# Designing a nanobody against an Xre/MbcA/ParS-like antitoxin protein, one substitution at a time

The target is an antitoxin Xre/MbcA/ParS-like toxin-binding domain-containing protein from Microbacteriaceae.

Target sequence: MGGRRDGDAGDEPARRDDKLWEELVGPFYDITSICRSLDVSPEVARRMVERGELLGLPLRGGEFIFPSRQFGVRVELPPGLPEVLTAMRASLDPWGSALWLFQPSPIEFDGLTAVEMMRAGRLESVLAIAQELGRFWDS

Starting binder, a nanobody: QVQLVESGGGLVQSGDSLRLSCTASGRYLFILLMGWYRQAPGKRRELVADILINGNTNYADSVKGRFTISRDNTKDTVYLQMNSLKPEDTAVYYCNAFGYRDNEDYWGKGTQVTVSS

A model of the two together, with the target as the first chain:
Amino acid sequence: MGGRRDGDAGDEPARRDDKLWEELVGPFYDITSICRSLDVSPEVARRMVERGELLGLPLRGGEFIFPSRQFGVRVELPPGLPEVLTAMRASLDPWGSALWLFQPSPIEFDGLTAVEMMRAGRLESVLAIAQELGRFWDS
Amino acid sequence: QVQLVESGGGLVQSGDSLRLSCTASGRYLFILLMGWYRQAPGKRRELVADILINGNTNYADSVKGRFTISRDNTKDTVYLQMNSLKPEDTAVYYCNAFGYRDNEDYWGKGTQVTVSS
């Protein structure tokens, strides 16, 4: 029964594809929208992604989309994003990093998301957990 | 490597209620989707209900209004509250989970639900 569902007989799309990811980590900006929102050029936005200053999700063909959920009010990026993303790169691709950043953690963060913890001045706690993820999955 | 353990099946009469539960264990980062499928003799396995890690639910038309799926992410446990059971609900009910990293579905062994007239 692995991998296929009754819905793939043409009735309804499987919930294991792009629709699932948009629901869990979206909505998204494209490069044009993010550049306008941040008031930066596309080249600057790409360098921010490389440095972990902006979370970009790669598409086939090398384009990025950008989860809006990383931003606070007035399109503010979370403090410490480069450190957290760098810590997670050993274990998670950008899509997995977005999942982790945006899901509430009832145990680790008292129901807050990692992004909410970072904005609340609790970066050290977030970074410690992000670093442990690398060791857990590489074992 | 996700193991699923179901409980709560049984024999009941038409109109009764049952509550199924299924707990995931093993090594995983995220379980994105958990749900219940059922299979009656001679029929294909069919979706009953599923629920995303964010709480969004989906139901088969045949069970809407009678069944409720819920999920406790602190325990990685999914529940199916089955009310107003009918003989047509008789089937083996299988827990399903879809994990982030492995891109595969995991299945429980199934639990029998039998609804007599």
């Amino acid at each position: 029964m692995g991998g296929r569902r009754d819905g793939d007989a043409g009735d309804e799309p499987a919930r294991r594809d792009d629709k699932l990811w948009e629901e869990l980590v979206g909505p998204f900006y494209d490069i044009t929208s993010i550049c306008r929102s941040l008031d930066v050029s596309p080249e600057v936005a790409r360098r921010m992604v490389e440095r972990g200053e902006l979370l970009g999700l790669p598409l086939r063909g090398g384009e990025f989309i950008f989860p809006s959920r990383q931003f606070g009010v007035r399109v503010e990026l979370p403090p410490g994003l480069p450190e957290v993303l760098t810590a997670m790169r050993a274990s998670l691709d950008p899509w997995g990093s977005a999942l982790w950043l945006f899901q509430p953690s009832p145990i680790e963060f008292d129901g807050l998301t990692a992004v909410e913890m970072m904005r609340a001045g609790r970066l050290e706690s977030v970074l410690a957990i992000a670093q442990e993820l690398g060791r857990f999955w590489d074992s | 490597q996700v193991q699923l353990v179901e409980s709560g099946g049984g024999l009941v009469q038409s109109g009764d209620s049952l509550r199924l539960s299924c707990t995931a264990s093993g090594r995983y980062l995220f379980i994105l989707l958990m749900g219940w499928y059922r299979q009656a003799p001679g029929k294909r396995r069919e979706l009953v209900a599923d629920i995303l890690i964010n709480g969004n639910t989906n139901y088969a038309d045949s069970v809407k209004g009678r069944f409720t799926i819920s999920r406790d992410n602190t325990k990685d446990t999914v529940y199916l509250q089955m009310n107003s059971l009918k003989p047509e609900d008789t089937a083996v009910y299988y827990c399903n989970a879809f994990g982030y990293r492995d891109n595969e579905d995991y299945w429980g062994k199934g639990t029998q639900v039998t609804v007599s007239s």

Structures and outcomes here are computed, not measured: each substitution was judged by how confident a structure prediction model was in the resulting interface.

## 1. N103M

The model's prediction was that N103M, in CDR3 of the binder, strengthened the interface with the target. The gain was plain, and M103 was carried forward into the new parent. (Binder residues are numbered straight along the chain, not by an antibody scheme.)

In the starting design, N103 had no steady contact with the target. M103 lay against the target's W21, a large aromatic residue on a helix. Elsewhere, the binder's N54 gained a hydrogen bond to the target's E23. A likely reason for the gain is that a flexible, nonpolar side chain suits the face of a tryptophan better than a polar asparagine does.

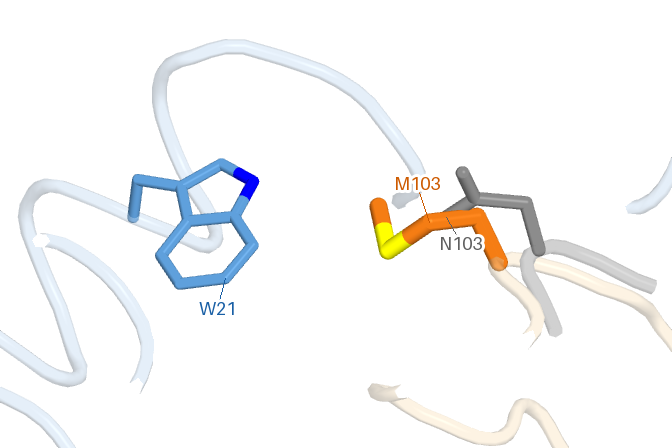
Close-up of N103M, with the old side chain in gray, the new one in orange and the target's W21 in blue. These views use one predicted model apiece and draw its polar contacts as dashes; the text goes by what most predictions agree on, which may be fewer bonds.

## 2. L32E

The predicted verdict on L32E, in CDR1, was sharply reduced binding. The parent kept L32.

In the parent, L32 sat among three hydrophobic target residues: W21, L24 and L99. With E32 the model could no longer place the binder with any confidence, so there were no new contacts to interpret. The probable problem is charge: glutamate is negative, and nothing in that greasy pocket would compensate for stripping it of water.

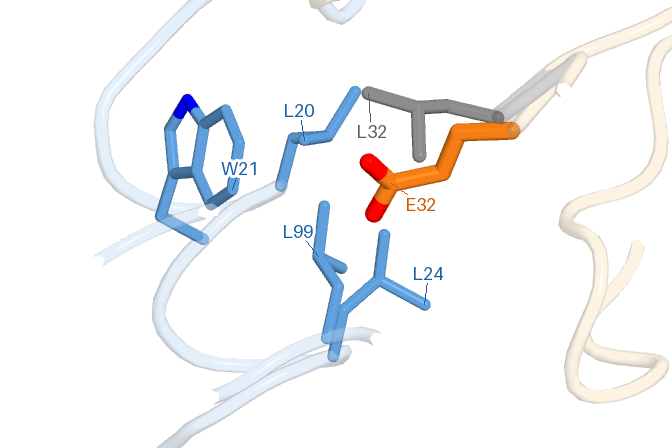
Close-up of L32E, laid onto the earlier design's pose, with target residues L20, W21, L24 and L99.

## 3. M103G

The M103G change, in CDR3, seemed to hurt in the prediction, by a plain margin. The parent kept M103.

M103 had been resting against the target's W21. Glycine has no side chain to offer, and G103 made no steady contact. Losses also appeared further away: the hydrogen bond from N54 to E23, one from the backbone of N56 to R15, and the contact between the binder's R101 and the target's W137. The simplest inference is that losing the nonpolar cover over W21 weakened this edge of the interface.

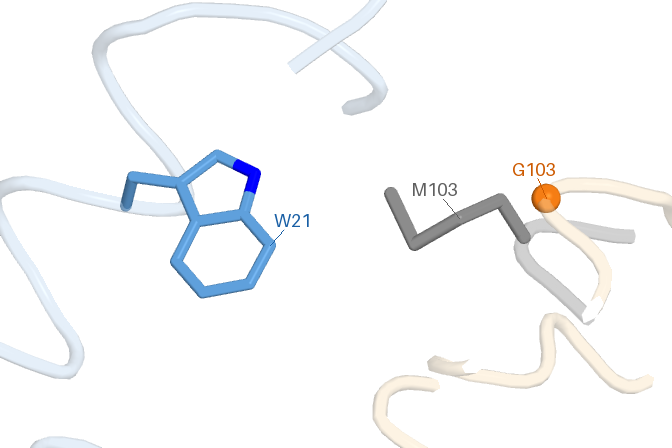
Close-up of M103G beside the target's W21.

## 4. L33V

A change was made to the binder's CDR1: L33V. The predicted outcome for binding was a plain improvement, and V33 joined M103 in the new parent.

L33 had lain against the target's R15. The shorter V33 instead touched R16 and L20, while N54 lost its hydrogen bond to E23. The design therefore came out ahead despite giving up a polar contact. Valine's nonpolar side chain is a natural match for L20, which may be part of the reason, though the contacts alone don't settle it.

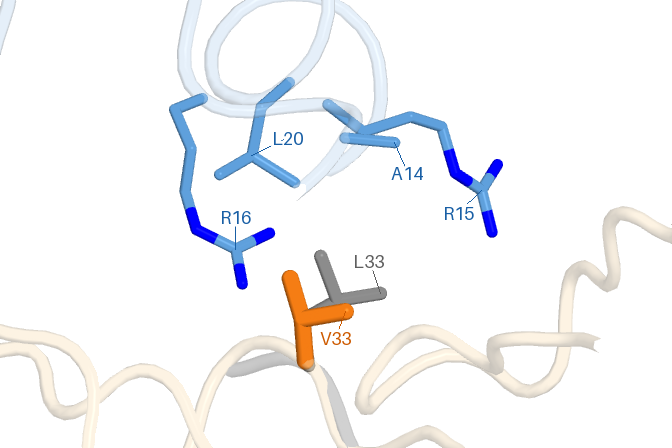
Close-up of L33V, with target residues A14, R15, R16 and L20.

## 5. G99L

Against the parent, G99L in CDR3 was predicted to leave the binder essentially unchanged. It was not carried forward, so G99 stayed.

Neither G99 nor L99 of the binder had a steady contact with the target. (The target has its own L99, a different residue.) Some contacts were traded in CDR1: Y28 reached F136, F30 reached W137, and L29 let go of L92 and W137. N54 also regained its hydrogen bond to E23. A side chain that doesn't meet the target has little direct way to help, which fits the flat result.

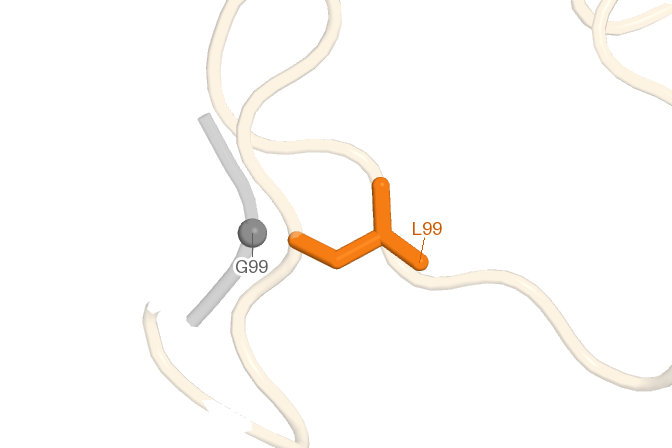
Close-up of G99L, where no target residue is close enough to be drawn.

## 6. D50S

Introducing D50S into the binder's CDR2 decreased its predicted affinity for the target, by a plain margin. The parent kept D50.

D50 had formed a salt bridge with the target's R15. S50 is uncharged and made no steady contact. The binder also shifted on the target: L32 moved from W21 to L20, F30 lost W100, and Y37 lost P13. Losing a negative charge opposite an arginine is a reasonable explanation, but the shift means other losses may have contributed.

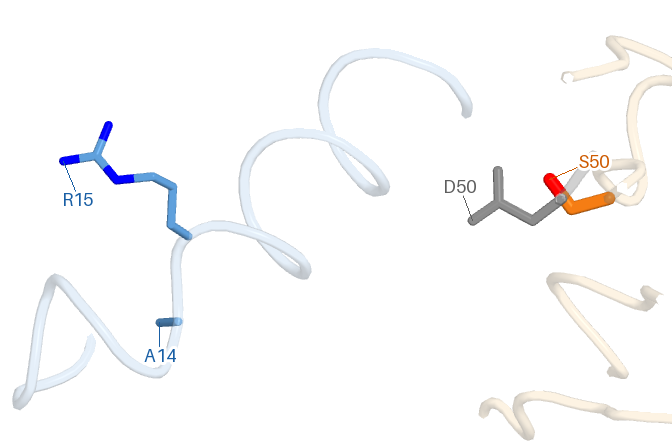
Close-up of D50S, with target residues A14 and R15.

## 7. L32I, L52F and N54Q

This design combined three substitutions: L32I in CDR1, with L52F and N54Q in CDR2. The model predicted that together they greatly weakened the interface with the target, and none was carried forward.

In the parent, L32 touched W21, L24 and L99; L52 touched R15, L20, E23 and L24; and N54 lay against L24. The changed binder had no reliable predicted placement, so the new side chains can't be read. All three substitutions altered size or shape in a closely packed region, but the design doesn't show which one did the damage.

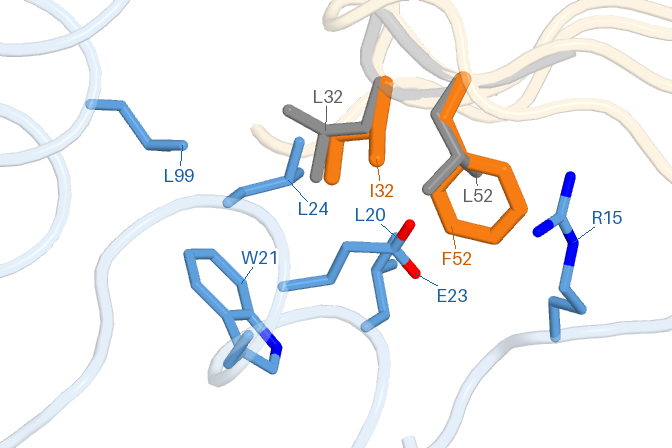
Close-up of L52F and L32I, laid onto the earlier design's pose, with target residues R15, L20, W21, E23, L24 and L99.

## 8. F98S

The predicted verdict on F98S, in CDR3, was severely reduced binding. The parent kept F98.

F98 had covered the target's R16 and L20. With S98 the model lost its confident placement of the binder altogether. Serine is small and polar, so it probably couldn't replace the broad nonpolar surface of the phenylalanine ring.

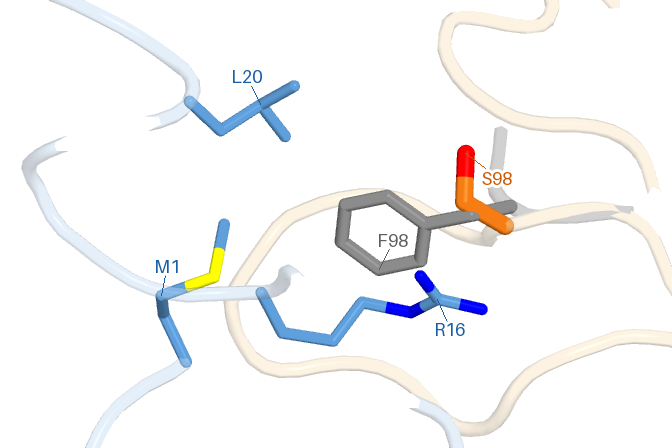
Close-up of F98S, laid onto the earlier design's pose, with target residues M1, R16 and L20.

## 9. R27K

The R27K change, in CDR1, seemed to do next to nothing in the prediction. It was not carried forward, so R27 stayed.

R27 had only a marginal contact with the target's W137. K27 lay against both F136 and W137, and the neighboring L29 picked up L133. These extra contacts brought no clear gain. Both side chains are long and positively charged, which may be why the swap was so easily tolerated.

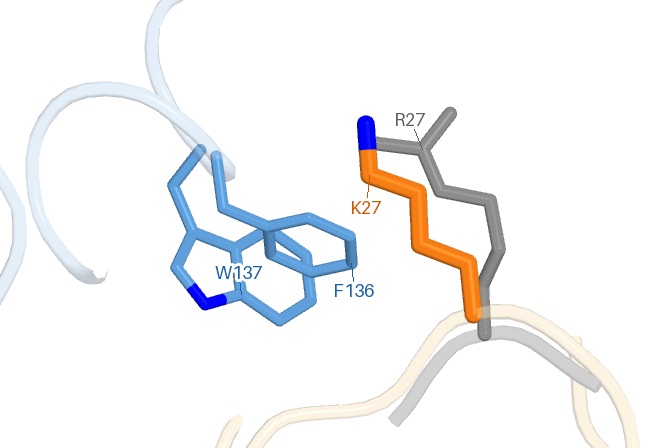
Close-up of R27K, with target residues F136 and W137.

## 10. V33E

A change was made to the binder's CDR1: V33E. The predicted outcome for binding was a plain decline, and the parent kept V33.

V33 had touched R16 and L20. E33 formed salt bridges with R5 and R16, which might look like an upgrade. However, the contact with L20 was gone, as were those of Y37 and D105 with P13 and the backbone hydrogen bond from N56 to R15. It seems the new charge pairs didn't repay the loss of nonpolar contact here.

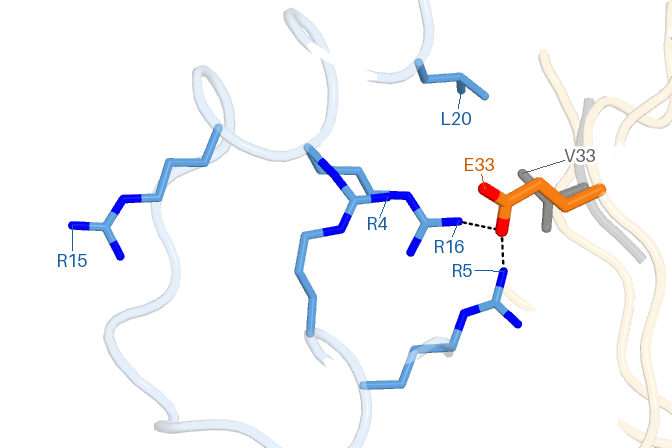
Close-up of V33E, with target residues R4, R5, R15, R16 and L20.

## 11. L29F

Against the parent, L29F in CDR1 was predicted to leave a plainly poorer binder. L29 stayed.

L29 had nestled against L92 and W137. F29 kept both and added L133, so the local contacts grew. Yet the whole binder shifted: L32 moved from W21 to L20, Y37 lost P13, and D50 lost its salt bridge with R15. One possible reading is that the bulkier ring fitted only at the expense of contacts elsewhere.

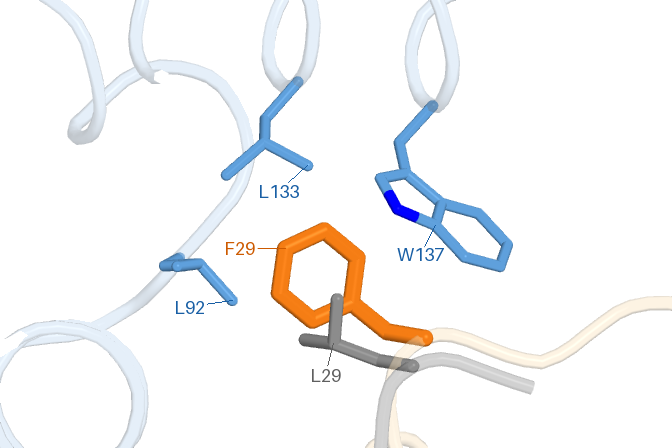
Close-up of L29F, with target residues L92, L133 and W137.

## 12. F98Y, G99L and R101P

Three CDR3 substitutions came together: F98Y, G99L and R101P. Introducing them into the binder increased its predicted affinity for the target, by a plain margin. All three were carried forward, alongside M103 and V33.

Y98 kept F98's contacts with R16 and L20 and added a hydrogen bond to D17. L99 still had no steady contact, and P101 held the same place against W137 that R101 had. The binder shifted much as it had with L29F, including the loss of the salt bridge between D50 and R15, so that shift alone doesn't decide the outcome.

G99L had been neutral on this same parent, so it probably wasn't the source by itself. The new hydrogen bond makes F98Y an attractive explanation, but F98Y and R101P were never separated.

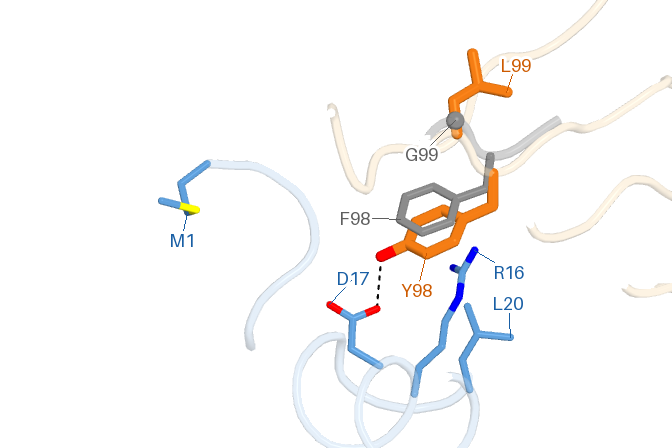
Close-up of F98Y and G99L, with target residues M1, R16, D17 and L20.

## 13. L32H

The model predicted that L32H, in CDR1, badly weakened the interface with the target. The parent kept L32.

In this parent, L32 sat against L20, L24 and L99, all leucines. With H32, confidence in the binder's placement collapsed. Histidine is more polar than leucine, and a purely nonpolar pocket probably offers it little in return.

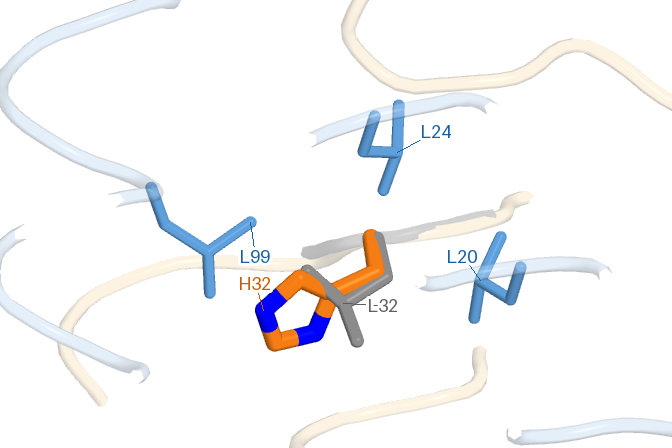
Close-up of L32H, laid onto the earlier design's pose, with target residues L20, L24 and L99.

## 14. F30I

The predicted verdict on F30I, in CDR1, was plainly reduced binding. The parent kept F30.

F30 had touched the target's L99 and W100. I30 held on to L99 but lost W100. Isoleucine is nonpolar too, so greasiness alone wasn't enough; the missing ingredient may be the flat aromatic ring next to a tryptophan.

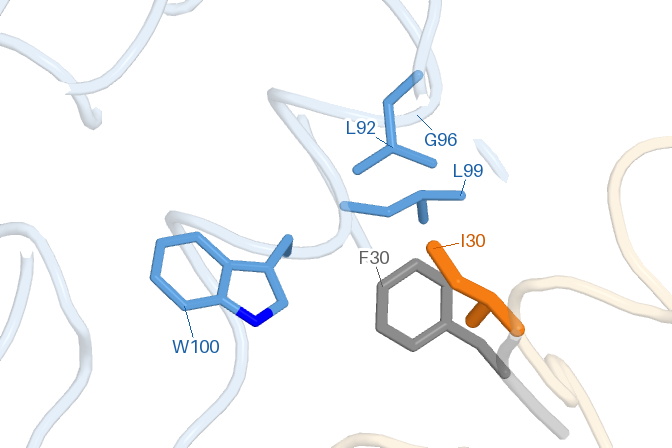
Close-up of F30I, with target residues L92, G96, L99 and W100.

## 15. M103N

The M103N change, in CDR3, seemed to make little difference in the prediction. It was not carried forward, so M103 stayed.

M103 had rested on W21, while N103 only grazed it. The binder shifted: L32 gained W21 but lost L99, V33 gained R16, and Y100 swapped a hydrogen bond to the backbone of G96 for one to the backbone of D93 while losing L99. This was the reverse of the first substitution, which had helped. Methionine's advantage therefore appears to depend on the rest of the binder, perhaps because these rearranged contacts made up for it.

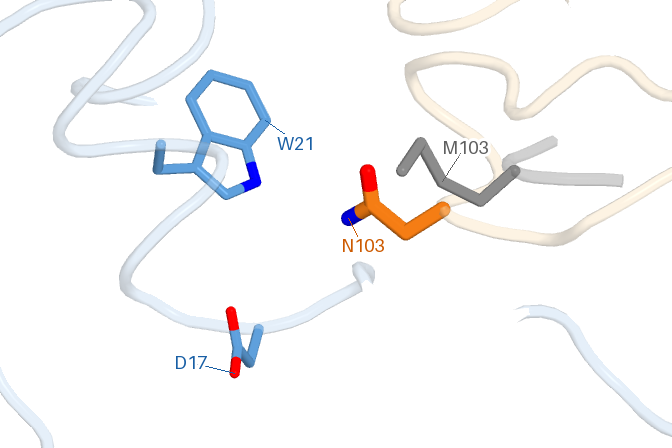
Close-up of M103N, with target residues D17 and W21.

## The final design

The best design was the one from trial 12, carrying L33V, F98Y, G99L, R101P and N103M. It was predicted to be far better than the start, though confidence in its modelled interface was only moderate.

Final binder: QVQLVESGGGLVQSGDSLRLSCTASGRYLFILVMGWYRQAPGKRRELVADILINGNTNYADSVKGRFTISRDNTKDTVYLQMNSLKPEDTAVYYCNAYLYPDMEDYWGKGTQVTVSS

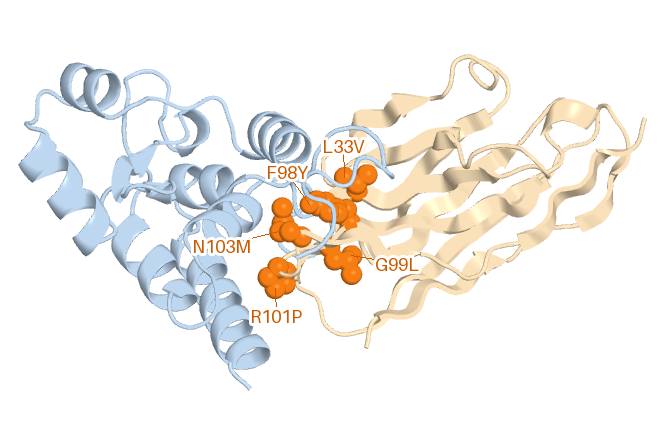
The whole final complex, with the target in pale blue, the binder in pale orange and the side chains that differ from the start as orange spheres.

## What this target wants from a binder

The predictions favor a nonpolar core edged with selective polar contacts. Position 32 should stay leucine: glutamate and histidine were both disastrous among the target's leucines and W21, and isoleucine failed in a combination that leaves its own effect unknown. Position 30 favors an aromatic ring that reaches W100. Position 29 favors leucine over the bulkier phenylalanine, and position 33 favors compact valine over leucine or glutamate.

In CDR3, position 98 needs a large aromatic side chain over R16 and L20. Tyrosine can also bond to D17, though its benefit was never isolated. Methionine at 103 suits W21, but its edge over asparagine vanished in the final background. Proline at 101 is compatible with W137, with its own contribution unproven.

Charge calls for more care. Aspartate at 50 beat serine while it paired with R15, yet the final design does without that salt bridge. Glutamate at 33 shows that new salt bridges can accompany a worse prediction. Arginine and lysine are interchangeable at 27, and position 99 tolerates glycine or leucine.

Y100, which meets W21, G96, L99 and D93, and D105, which pairs with R16, were never varied. Their contacts make them sensible to keep, but their importance is untested. Above all, the predictions advise against putting polar or charged groups into the leucine-rich pocket, or trimming the aromatic residues that cover its surroundings.